# Reading a nanobody interface with sulfur reduction protein DsrE

The target, DsrE from Nitrososphaerota: MSASYAYAKVIGNPLVYHLSSDEPWRATVAISDATTQLKLGHNVTLLLSVEGVQIGVKHSHHYLGLDLLTRNVTNFIADGGKVIICEVCLRIAGFNNSDIIDGAVIGRPEILSNLLTNATVIDY

The starting binder, a 117-residue nanobody: QVQLQESGGGLVQAGGSLRLSCKASGISVSRSQMTWYRQAPGKERELVALISSGGTTFTVDSVKGRFTISRDNVQNTVYLEMNNLKPEDTAVYYCNALDLDTGDDYWGQGTQVTVSS

Computed backbone of the complex, before any changes:
């Protein structure tokens, strides 16, 4: 093996940004970081769970600033990012599966298992 | 009643291609998360590919670059185009529809794909 000293700017392991909160500061950083890594060429998935599902739905419960965050997630999808949303979390939060933003994926055990295999997970 | 009809399976030699179809009735593929699974003898059913209601696709690593999921909203049909087939792709392939309005799952009866070396 003669891998270079520096990690190449490489499309390596998939990156999973797990966001479990709709708190605006935390969510902003998670989405911004995921977007940045997508632009740098990584395979990036934003995984929304717990309160984080609010950012992945069309008509959230409307905290100040959530509309901008949801728009940024929609742009992330349009740029080739993937968004996966916890199904149980949607139900607990009072949403239906039909409430998710266009392009998002309902997360199920098999999908999550495949996503997390050999992934680098950054948790917010 | 919701029905999913898979077709397009068969026997093919390694390196060959097949296109599976899943025609839905009683449910809209455009308002569903549509998933292809497969199950080989003696193994657990496993994910192959999915397409979200918004058109986003996910394909597992073992078939990435060889299999493509797509849909035709007018024909209410989802496809799995399989290229460069290998013996390890031998399985019964199932179509699953998750109705995003109700949360209910529906399954087809499956179509056999056999890849000979």
């Amino acid at each position: 093996m003669s891998a270079s000293y520096a990690y190449a700017k490489v499309i390596g392991n998939p990156l999973v940004y797990h966001l479990s909160s709709d708190e605006p500061w935390r969510a902003t950083v998670a989405i911004s970081d995921a977007t940045t890594q997508l632009k740098l060429g990584h395979n990036v998935t934003l995984l929304l769970s717990v309160e984080g599902v609010q950012i992945g739905v069309k008509h959230s419960h409307h905290y100040l600033g959530l509309d901008l965050l949801t728009r940024n997630v929609t742009n992330f999808i349009a740029d080739g990012g993937k968004v996966i949303i916890c199904e149980v979390c949607l139900r607990i939060a009072g949403f239906n599966n039909s409430d998710i933003i266009d392009g998002a994926v309902i997360g199920r055990p098999e999908i999550l298992s495949n996503l997390l295999t050999n992934a680098t997970v950054i948790d917010y | 009643q919701v029905q999913l009809q898979e077709s397009g399976g068969g026997l093919v030699q390694a390196g060959g291609s097949l296109r599976l179809s899943c025609k839905a009735s009683g449910i809209s593929v455009s308002r569903s998360q549509m998933t292809w699974y497969r199950q080989a003898p003696g193994k657990e059913r496993e994910l192959v590919a999915l397409i979200s209601s918004g058109g986003t696709t996910f394909t597992v690593d073992s078939v990435k670059g060889r299999f493509t999921i797509s849909r035709d909203n007018v024909q209410n049909t989802v496809y799995l185009e399989m290229n460069n087939l290998k013996p390890e792709d031998t399985a019964v392939y199932y179509c699953n529809a998750l109705d995003l309005d109700t949360g209910d799952d529906y399954w087809g009866q499956g179509t056999q794909v056999t890849v000979s070396s």

The site on DsrE combines hydrophobic strand residues (Ile84, Val105, Ile106) with a helical stretch (Glu110, Ile111, Asn114) and the polar residues Lys82, Asn97, Ser98 and Arg108. The nanobody meets it with framework residues and all three binding loops, CDR1, CDR2 and CDR3.

Numbering runs sequentially along each chain, without an antibody scheme. From here on, DsrE residues are marked "target", and all others belong to the binder. Every structure and outcome here is computed rather than measured. Each round starts from the working design, the best so far.

## CDR2 and the contacts around the target strands

How does Leu50Asn affect binding? Predicted binding suffers, so the mutation is dropped. Leu50 in CDR2 rests against target Val105 and Ile111, which asparagine only grazes. A polar amide is probably a poor substitute for leucine on this hydrophobic patch.

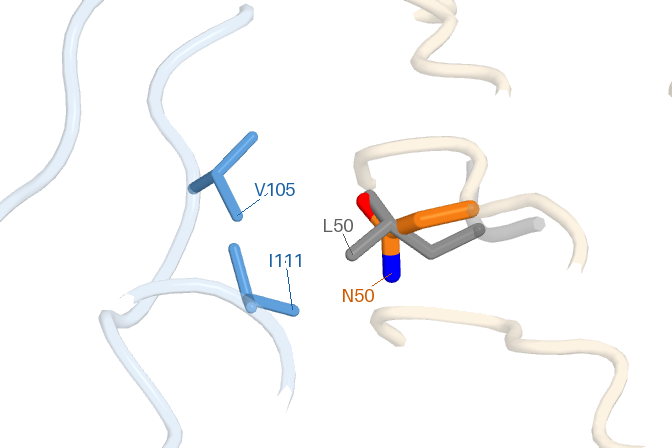
Leu50Asn beside target Val105 and Ile111, with the old side chain gray, the new one orange and target residues blue. Throughout, dashed lines are the polar contacts of just the one model drawn; some don't hold up in repeat predictions, and the text doesn't count them.

How does Gln33Met + Leu100Ile + Asp101Leu stack up against the working design? It is predicted to fall far behind. Beforehand, Gln33 hydrogen-bonds to the backbone of target Ile106, Leu100 lies against target Asn97 and Ser98, and Asp101 brushes that serine. The variant cannot be placed reliably, so its contacts are unknown. Methionine lacks glutamine's hydrogen-bonding amide, a plausible cost, but any of the three mutations could be responsible.

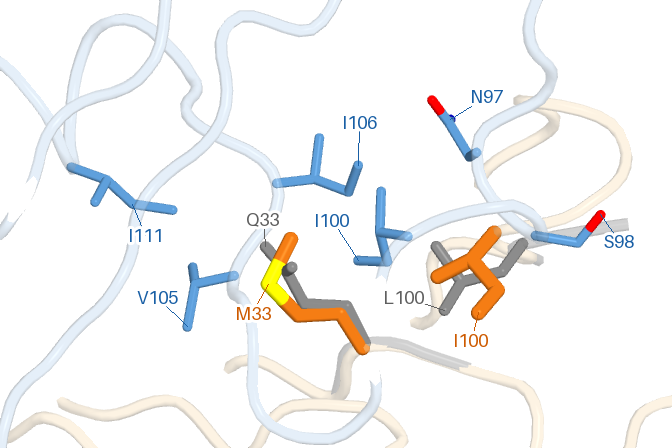
Leu100Ile and Gln33Met laid onto the earlier pose, near target Asn97, Ser98, Val105 and Ile106.

What is the expected effect of Phe58Leu + Asp101Glu? Essentially none is expected, and the working design stays. Phe58 presses against target Lys82 and Asn114, while leucine only skims target Ile84, Ile111 and Asn114. Either acid at 101 hardly reaches target Ser98. The aromatic ring appears dispensable.

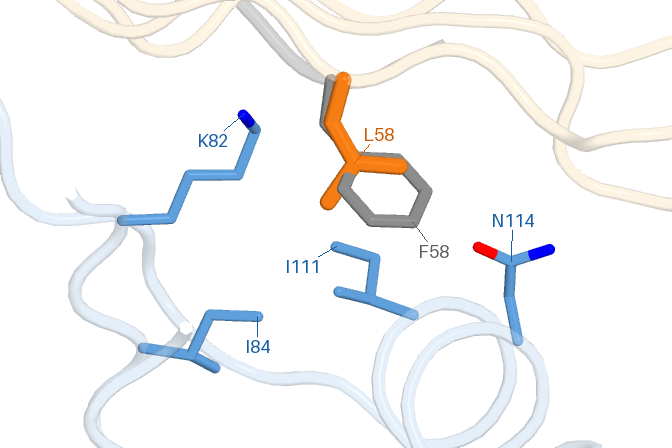
Phe58Leu among target Lys82, Ile84, Ile111 and Asn114.

Is binding preserved with Leu98Gly? No, it is predicted to drop sharply. Leu98 in CDR3 sits against target Ile106 and Arg108, and glycine keeps only a faint contact with the arginine. Removing the side chain probably leaves a gap and may also loosen the loop.

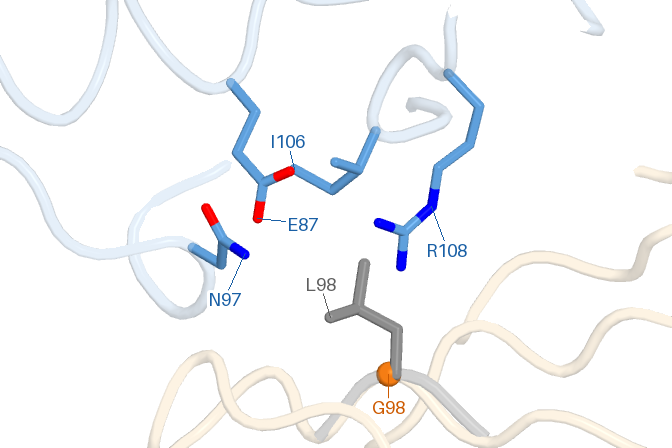
Leu98Gly with target Glu87, Asn97, Ile106 and Arg108.

Does Phe58Leu alone damage binding? It doesn't; predicted binding is stable, though the mutation is not adopted. The ring's packing against target Lys82 and Asn114 gives way to light contact with target Lys82, Ile84 and Ile111. A smaller hydrophobic side chain seems sufficient here.

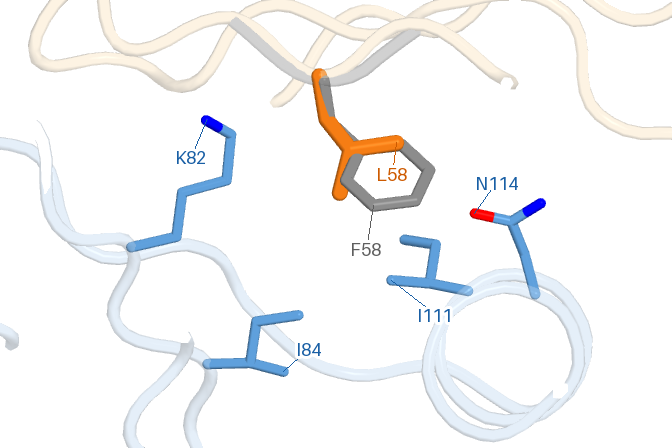
Phe58Leu beside target Lys82, Ile84, Ile111 and Asn114.

## Small residues in CDR3 and CDR2

How does Gly103Glu compare with the working design? It is modelled as roughly level and is not kept. The binder's Gly103 only grazes target Asn97 and Arg108. Glutamate forms a salt bridge with target Arg91, leans on target Asn97 and hydrogen-bonds to that residue's backbone. These additions bring no clear gain, perhaps because stripping water from the charge offsets them.

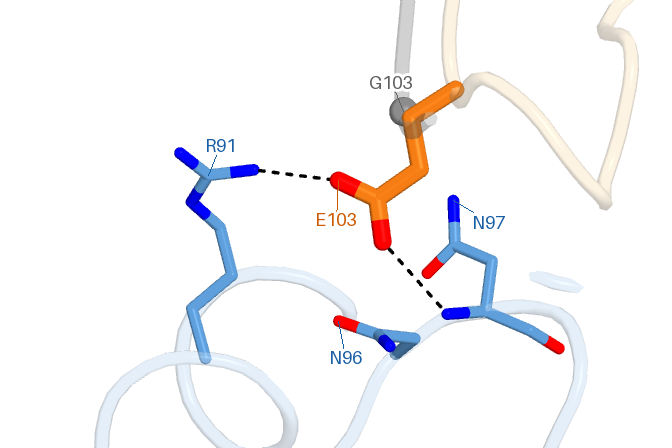
Gly103Glu with target Arg91, Asn96 and Asn97.

What should Ser52Gly do to binding? It is expected to enhance binding, and it enters the working design. Ser52 brushes target Gly103, Ala104 and Val105, whereas glycine makes no lasting contact. Elsewhere, Gln33 gains packing against target Val105, and Thr56 against target Lys82. Tyr37 loses its packing with target Glu110, as does Leu98 with target Arg108, and Leu100 loses its backbone hydrogen bond to target Ser98. This trade does not explain the gain by itself, but glycine may give CDR2 room to settle.

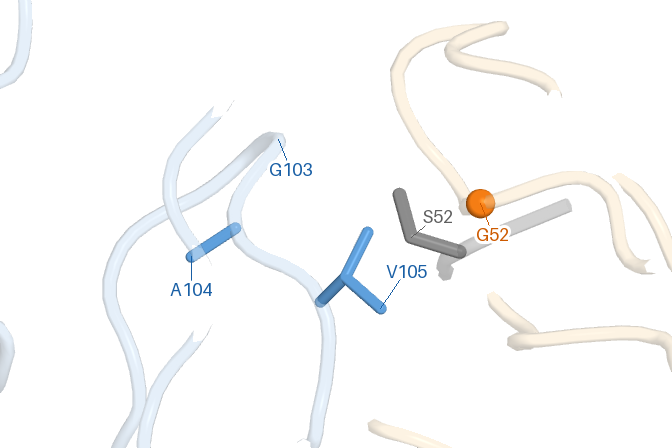
Ser52Gly next to target Gly103, Ala104 and Val105.

## Around target Ile106 and Arg108

Is binding preserved with Gln33Asp + Leu98Ser + Asp101Glu? No, the prediction is a large reduction. Asp33 retains the hydrogen bond to the backbone of target Ile106 but loses glutamine's packing against target Val105 and Ile106. Ser98 gives up leucine's contact with target Asn97 and Ile106. Position 101 still only brushes target Ser98, to which Leu100 regains its backbone bond. Shortening the side chains at 33 and 98 probably uncovers hydrophobic surface, though their shares cannot be separated.

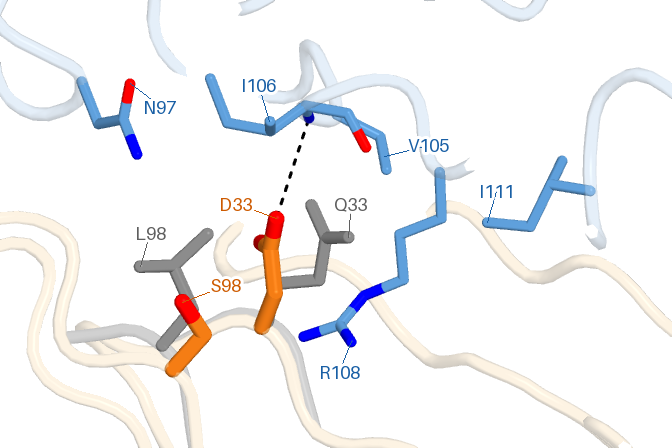
Gln33Asp and Leu98Ser near target Asn97, Val105, Ile106 and Arg108.

Does Thr57Gln + Asp105Ser damage binding? It does; computed binding suffers. Either residue at 57 makes only slight contact with target Lys82. Asp105, however, forms a salt bridge with target Arg108, and serine has no stable partner. The lost charge pair is the likelier cause, although it is not tested alone.

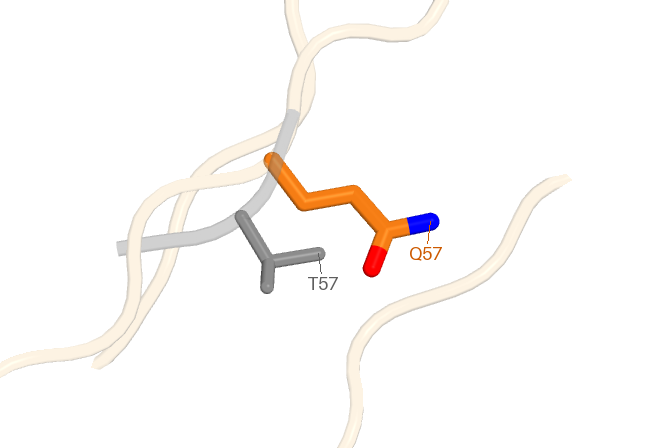
Thr57Gln, with no target residue close enough to be drawn.

## The CDR2 face and its CDR3 partners

Where does Leu50Ser + Phe58Trp + Asn96Leu stand against the working design? It is predicted to be far behind. Phe58 at this stage lies against target Asn114 and Leu115. Tryptophan spreads across target Lys82, Ile84, Ile111 and Leu115 and hydrogen-bonds to target Asn114. Meanwhile, Ser50 loses leucine's packing with target Val105 and Ile111, Gln33 also slips off that valine, and position 96 remains marginal. The loss at 50 echoes Leu50Asn, but the bulky ring could also contribute.

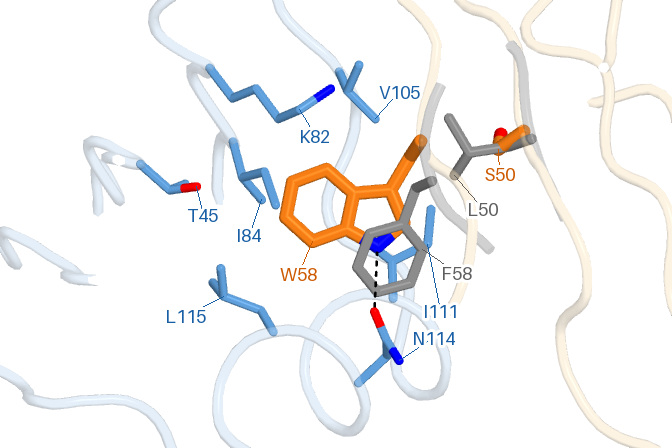
Phe58Trp and Leu50Ser among target Lys82, Ile84, Val105, Ile111, Asn114 and Leu115.

What effect is expected from Phe58Asn? It is expected to diminish binding greatly. The packing against target Asn114 and Leu115 disappears, and the nanobody adopts a different pose, with Asn58 hydrogen-bonded to the backbone of target Ala78. Since leucine is tolerated, hydrophobic character seems to be what this position needs.

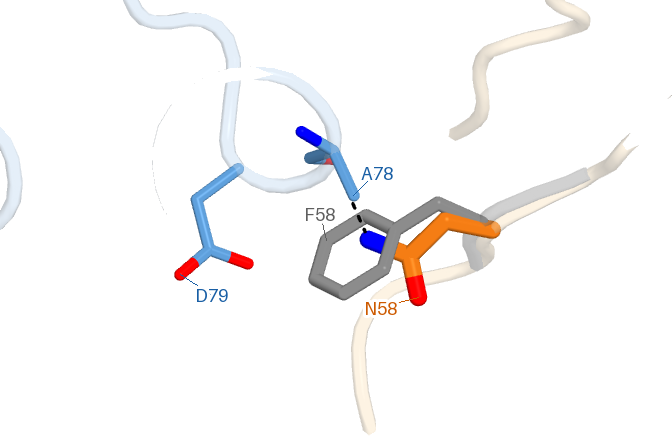
Phe58Asn near target Ala78 and Asp79, with the old binder laid onto the new pose.

Does binding hold up with Ser53Glu + Thr56Pro + Thr102Ser? No, modelled binding is reduced. Pro56 trades threonine's contact with target Lys82 for target Gly103 and Val105. Glu53, like the serine before it, only skims the surface, and Ser102 loses a faint contact with target Ser98. The contacts offer no clear cause, although proline could constrain CDR2 unfavorably.

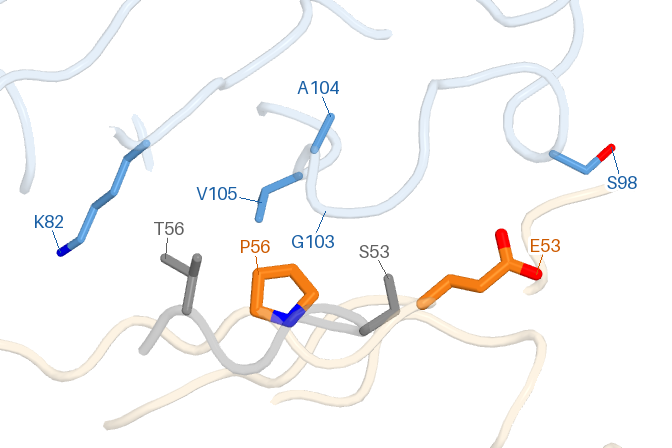
Thr56Pro and Ser53Glu with target Lys82, Ser98, Gly103, Ala104 and Val105.

Does Ser32Asn + Gly52Asn + Gly103Ser harm binding? It does, according to the prediction. Position 32 makes no steady contact either way. Asn52 now presses against target Gly103 and Val105 and hydrogen-bonds to the backbone of target Gly103 and Ala104, while Gln33 loses its packing with target Val105. Ser103 adds a hydrogen bond to target Asn97. Refilling position 52 may undo glycine's benefit despite the new bonds, but this round does not isolate it.

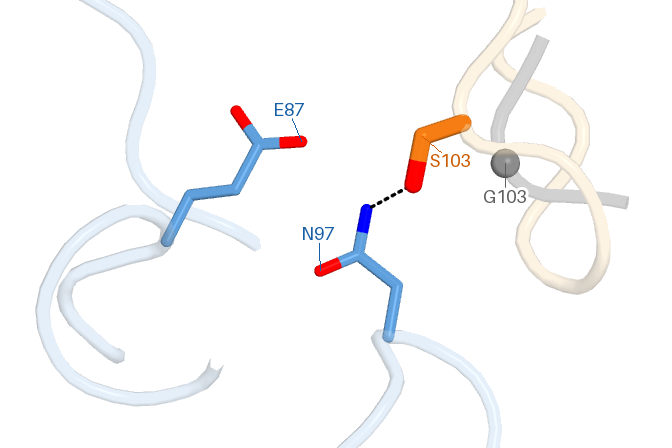
Gly103Ser near target Glu87 and Asn97, with the old binder laid onto the new pose.

How does Leu50Tyr + Phe58Thr + Leu100Tyr measure up? It trails the working design in predicted binding. Tyr50 still covers target Val105 and Ile111, and Tyr100 turns light contact with target Ser98 into packing and a backbone hydrogen bond. Thr58 loses the ring's hold on target Asn114 and Leu115. A small polar residue at 58 is a reasonable suspect, though neither tyrosine is cleared.

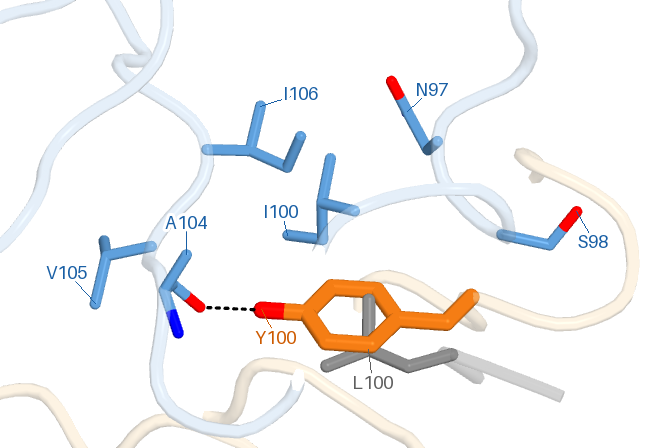
Leu100Tyr beside target Asn97, Ser98, Ile100 and Ile106.

What is the expected effect of Phe58Leu + Gly103Ser? The pair is expected to enhance binding, and both mutations are carried forward. Leu58 gives up packing against target Asn114 and Leu115 and just reaches target Ile84. Ser103 replaces glycine's glancing contacts with a hydrogen bond to target Asn97. Leu47 gains packing against target Asn114, Leu98 regains target Arg108, and Leu100 recovers its backbone bond to target Ser98. Serine's small hydroxyl plausibly suits this polar edge, but neither mutation is tested alone on this working design.

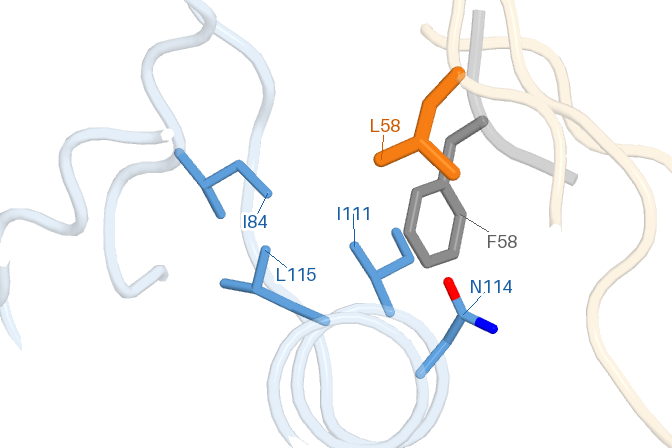
Phe58Leu with target Ile84, Ile111, Asn114 and Leu115.

## Side-chain shape along the strands and the polar edge

Is binding preserved with Gln33Tyr + Leu98Ile? No, it is predicted to fall steeply. Gln33 and Leu98 both rest on target Ile106, with glutamine also bonding to its backbone and leucine reaching target Arg108. No dependable pose emerges for the variant. A bulky ring at 33, branching next to the backbone at 98, or both may spoil the fit.

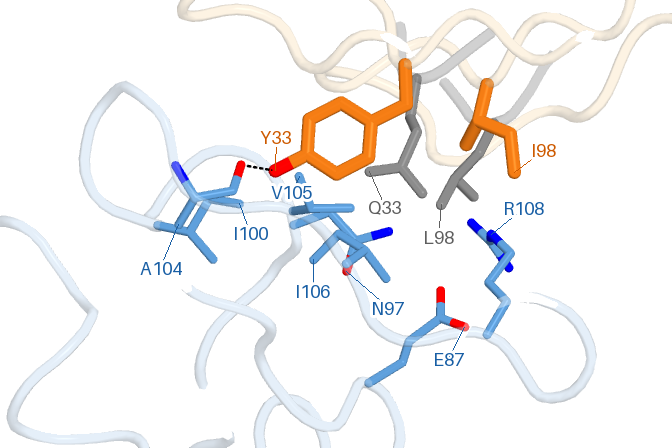
Gln33Tyr and Leu98Ile near target Asn97, Val105, Ile106 and Arg108.

Does Leu98Met + Asp99Glu + Asp101Glu damage binding? It doesn't; predicted binding improves, and all three join the working design. Flexible, hydrophobic Met98 maintains the packing against target Ile106 and Arg108, and position 99 still has no stable contact. The longer Glu101 hydrogen-bonds to target Ser98, which aspartate only brushes, while Leu100 swaps its backbone bond to that serine for packing. Credit belongs to the set, especially as Glu101 forms no such bond in earlier rounds.

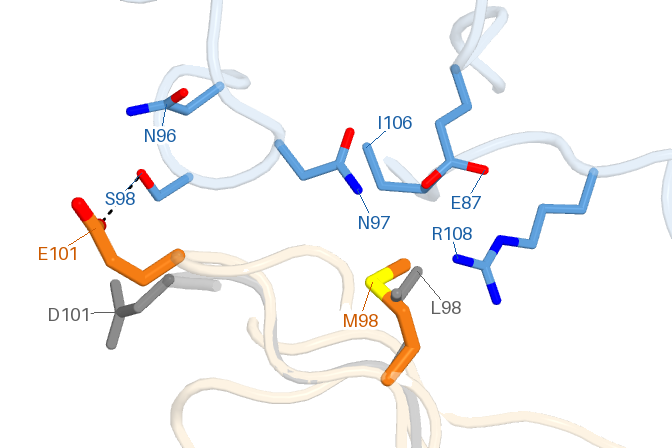
Leu98Met and Asp101Glu with target Asn97, Ser98, Ile106 and Arg108.

How does Leu58Ile + Glu101Ala stack up against the working design? It is computed to be roughly level and is not adopted. Leu58 by now nestles against target Lys82 and Ile84, and isoleucine adds target Val105. Ala101 loses the hydrogen bond to target Ser98. Either that bond matters little or the added packing compensates.

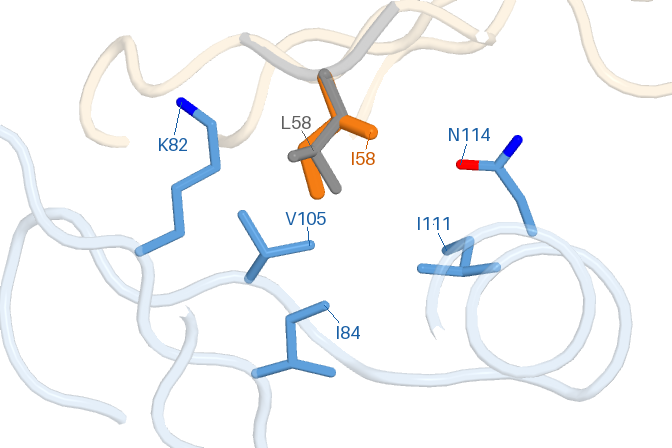
Leu58Ile among target Lys82, Ile84, Val105, Ile111 and Asn114.

## The whole interface

The best design carries Ser52Gly + Phe58Leu + Leu98Met + Asp99Glu + Asp101Glu + Gly103Ser. Its interface is modelled with confidence, and its predicted binding is far better than that of the start.

Its sequence: QVQLQESGGGLVQAGGSLRLSCKASGISVSRSQMTWYRQAPGKERELVALIGSGGTTLTVDSVKGRFTISRDNVQNTVYLEMNNLKPEDTAVYYCNAMELETSDDYWGQGTQVTVSS

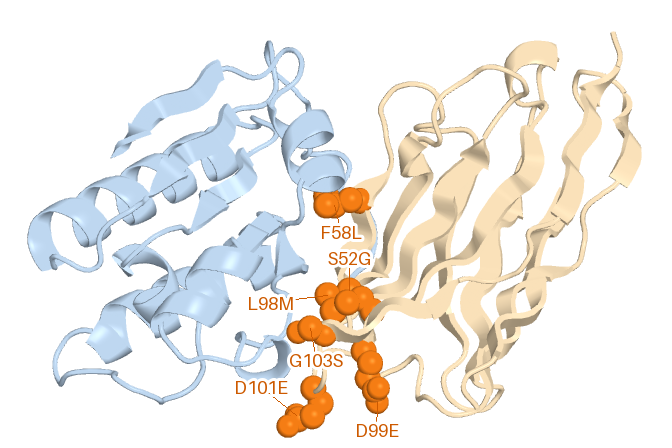
The whole final complex, with the target pale blue, the binder pale orange and side chains that differ from the start as orange spheres.

The predictions favor hydrophobic cover over the target's strands and neighboring helix. Leu50 supplies it for target Val105 and Ile111, leucine or methionine at 98 for target Ile106, and phenylalanine, leucine or isoleucine at 58 near target Lys82 and Ile84. Framework residues Leu47 and Val60 lie against target Asn114.

Around this patch, the favored designs keep Gln33, which both packs against target Ile106 and bonds to its backbone, and Asp105 opposite target Arg108. Glycine is preferred at 52. Leu100, Glu101 and Ser103 line the polar edge at target Asn97 and Ser98, although their individual contributions are less certain.

The predictions disfavor asparagine at 50 or 58 and glycine at 98. Combined mutations also cast suspicion on other small polar residues at those positions, on replacing Gln33, on refilling position 52 and on removing the charge at 105. Extra hydrogen bonds and salt bridges do not by themselves ensure better predicted binding.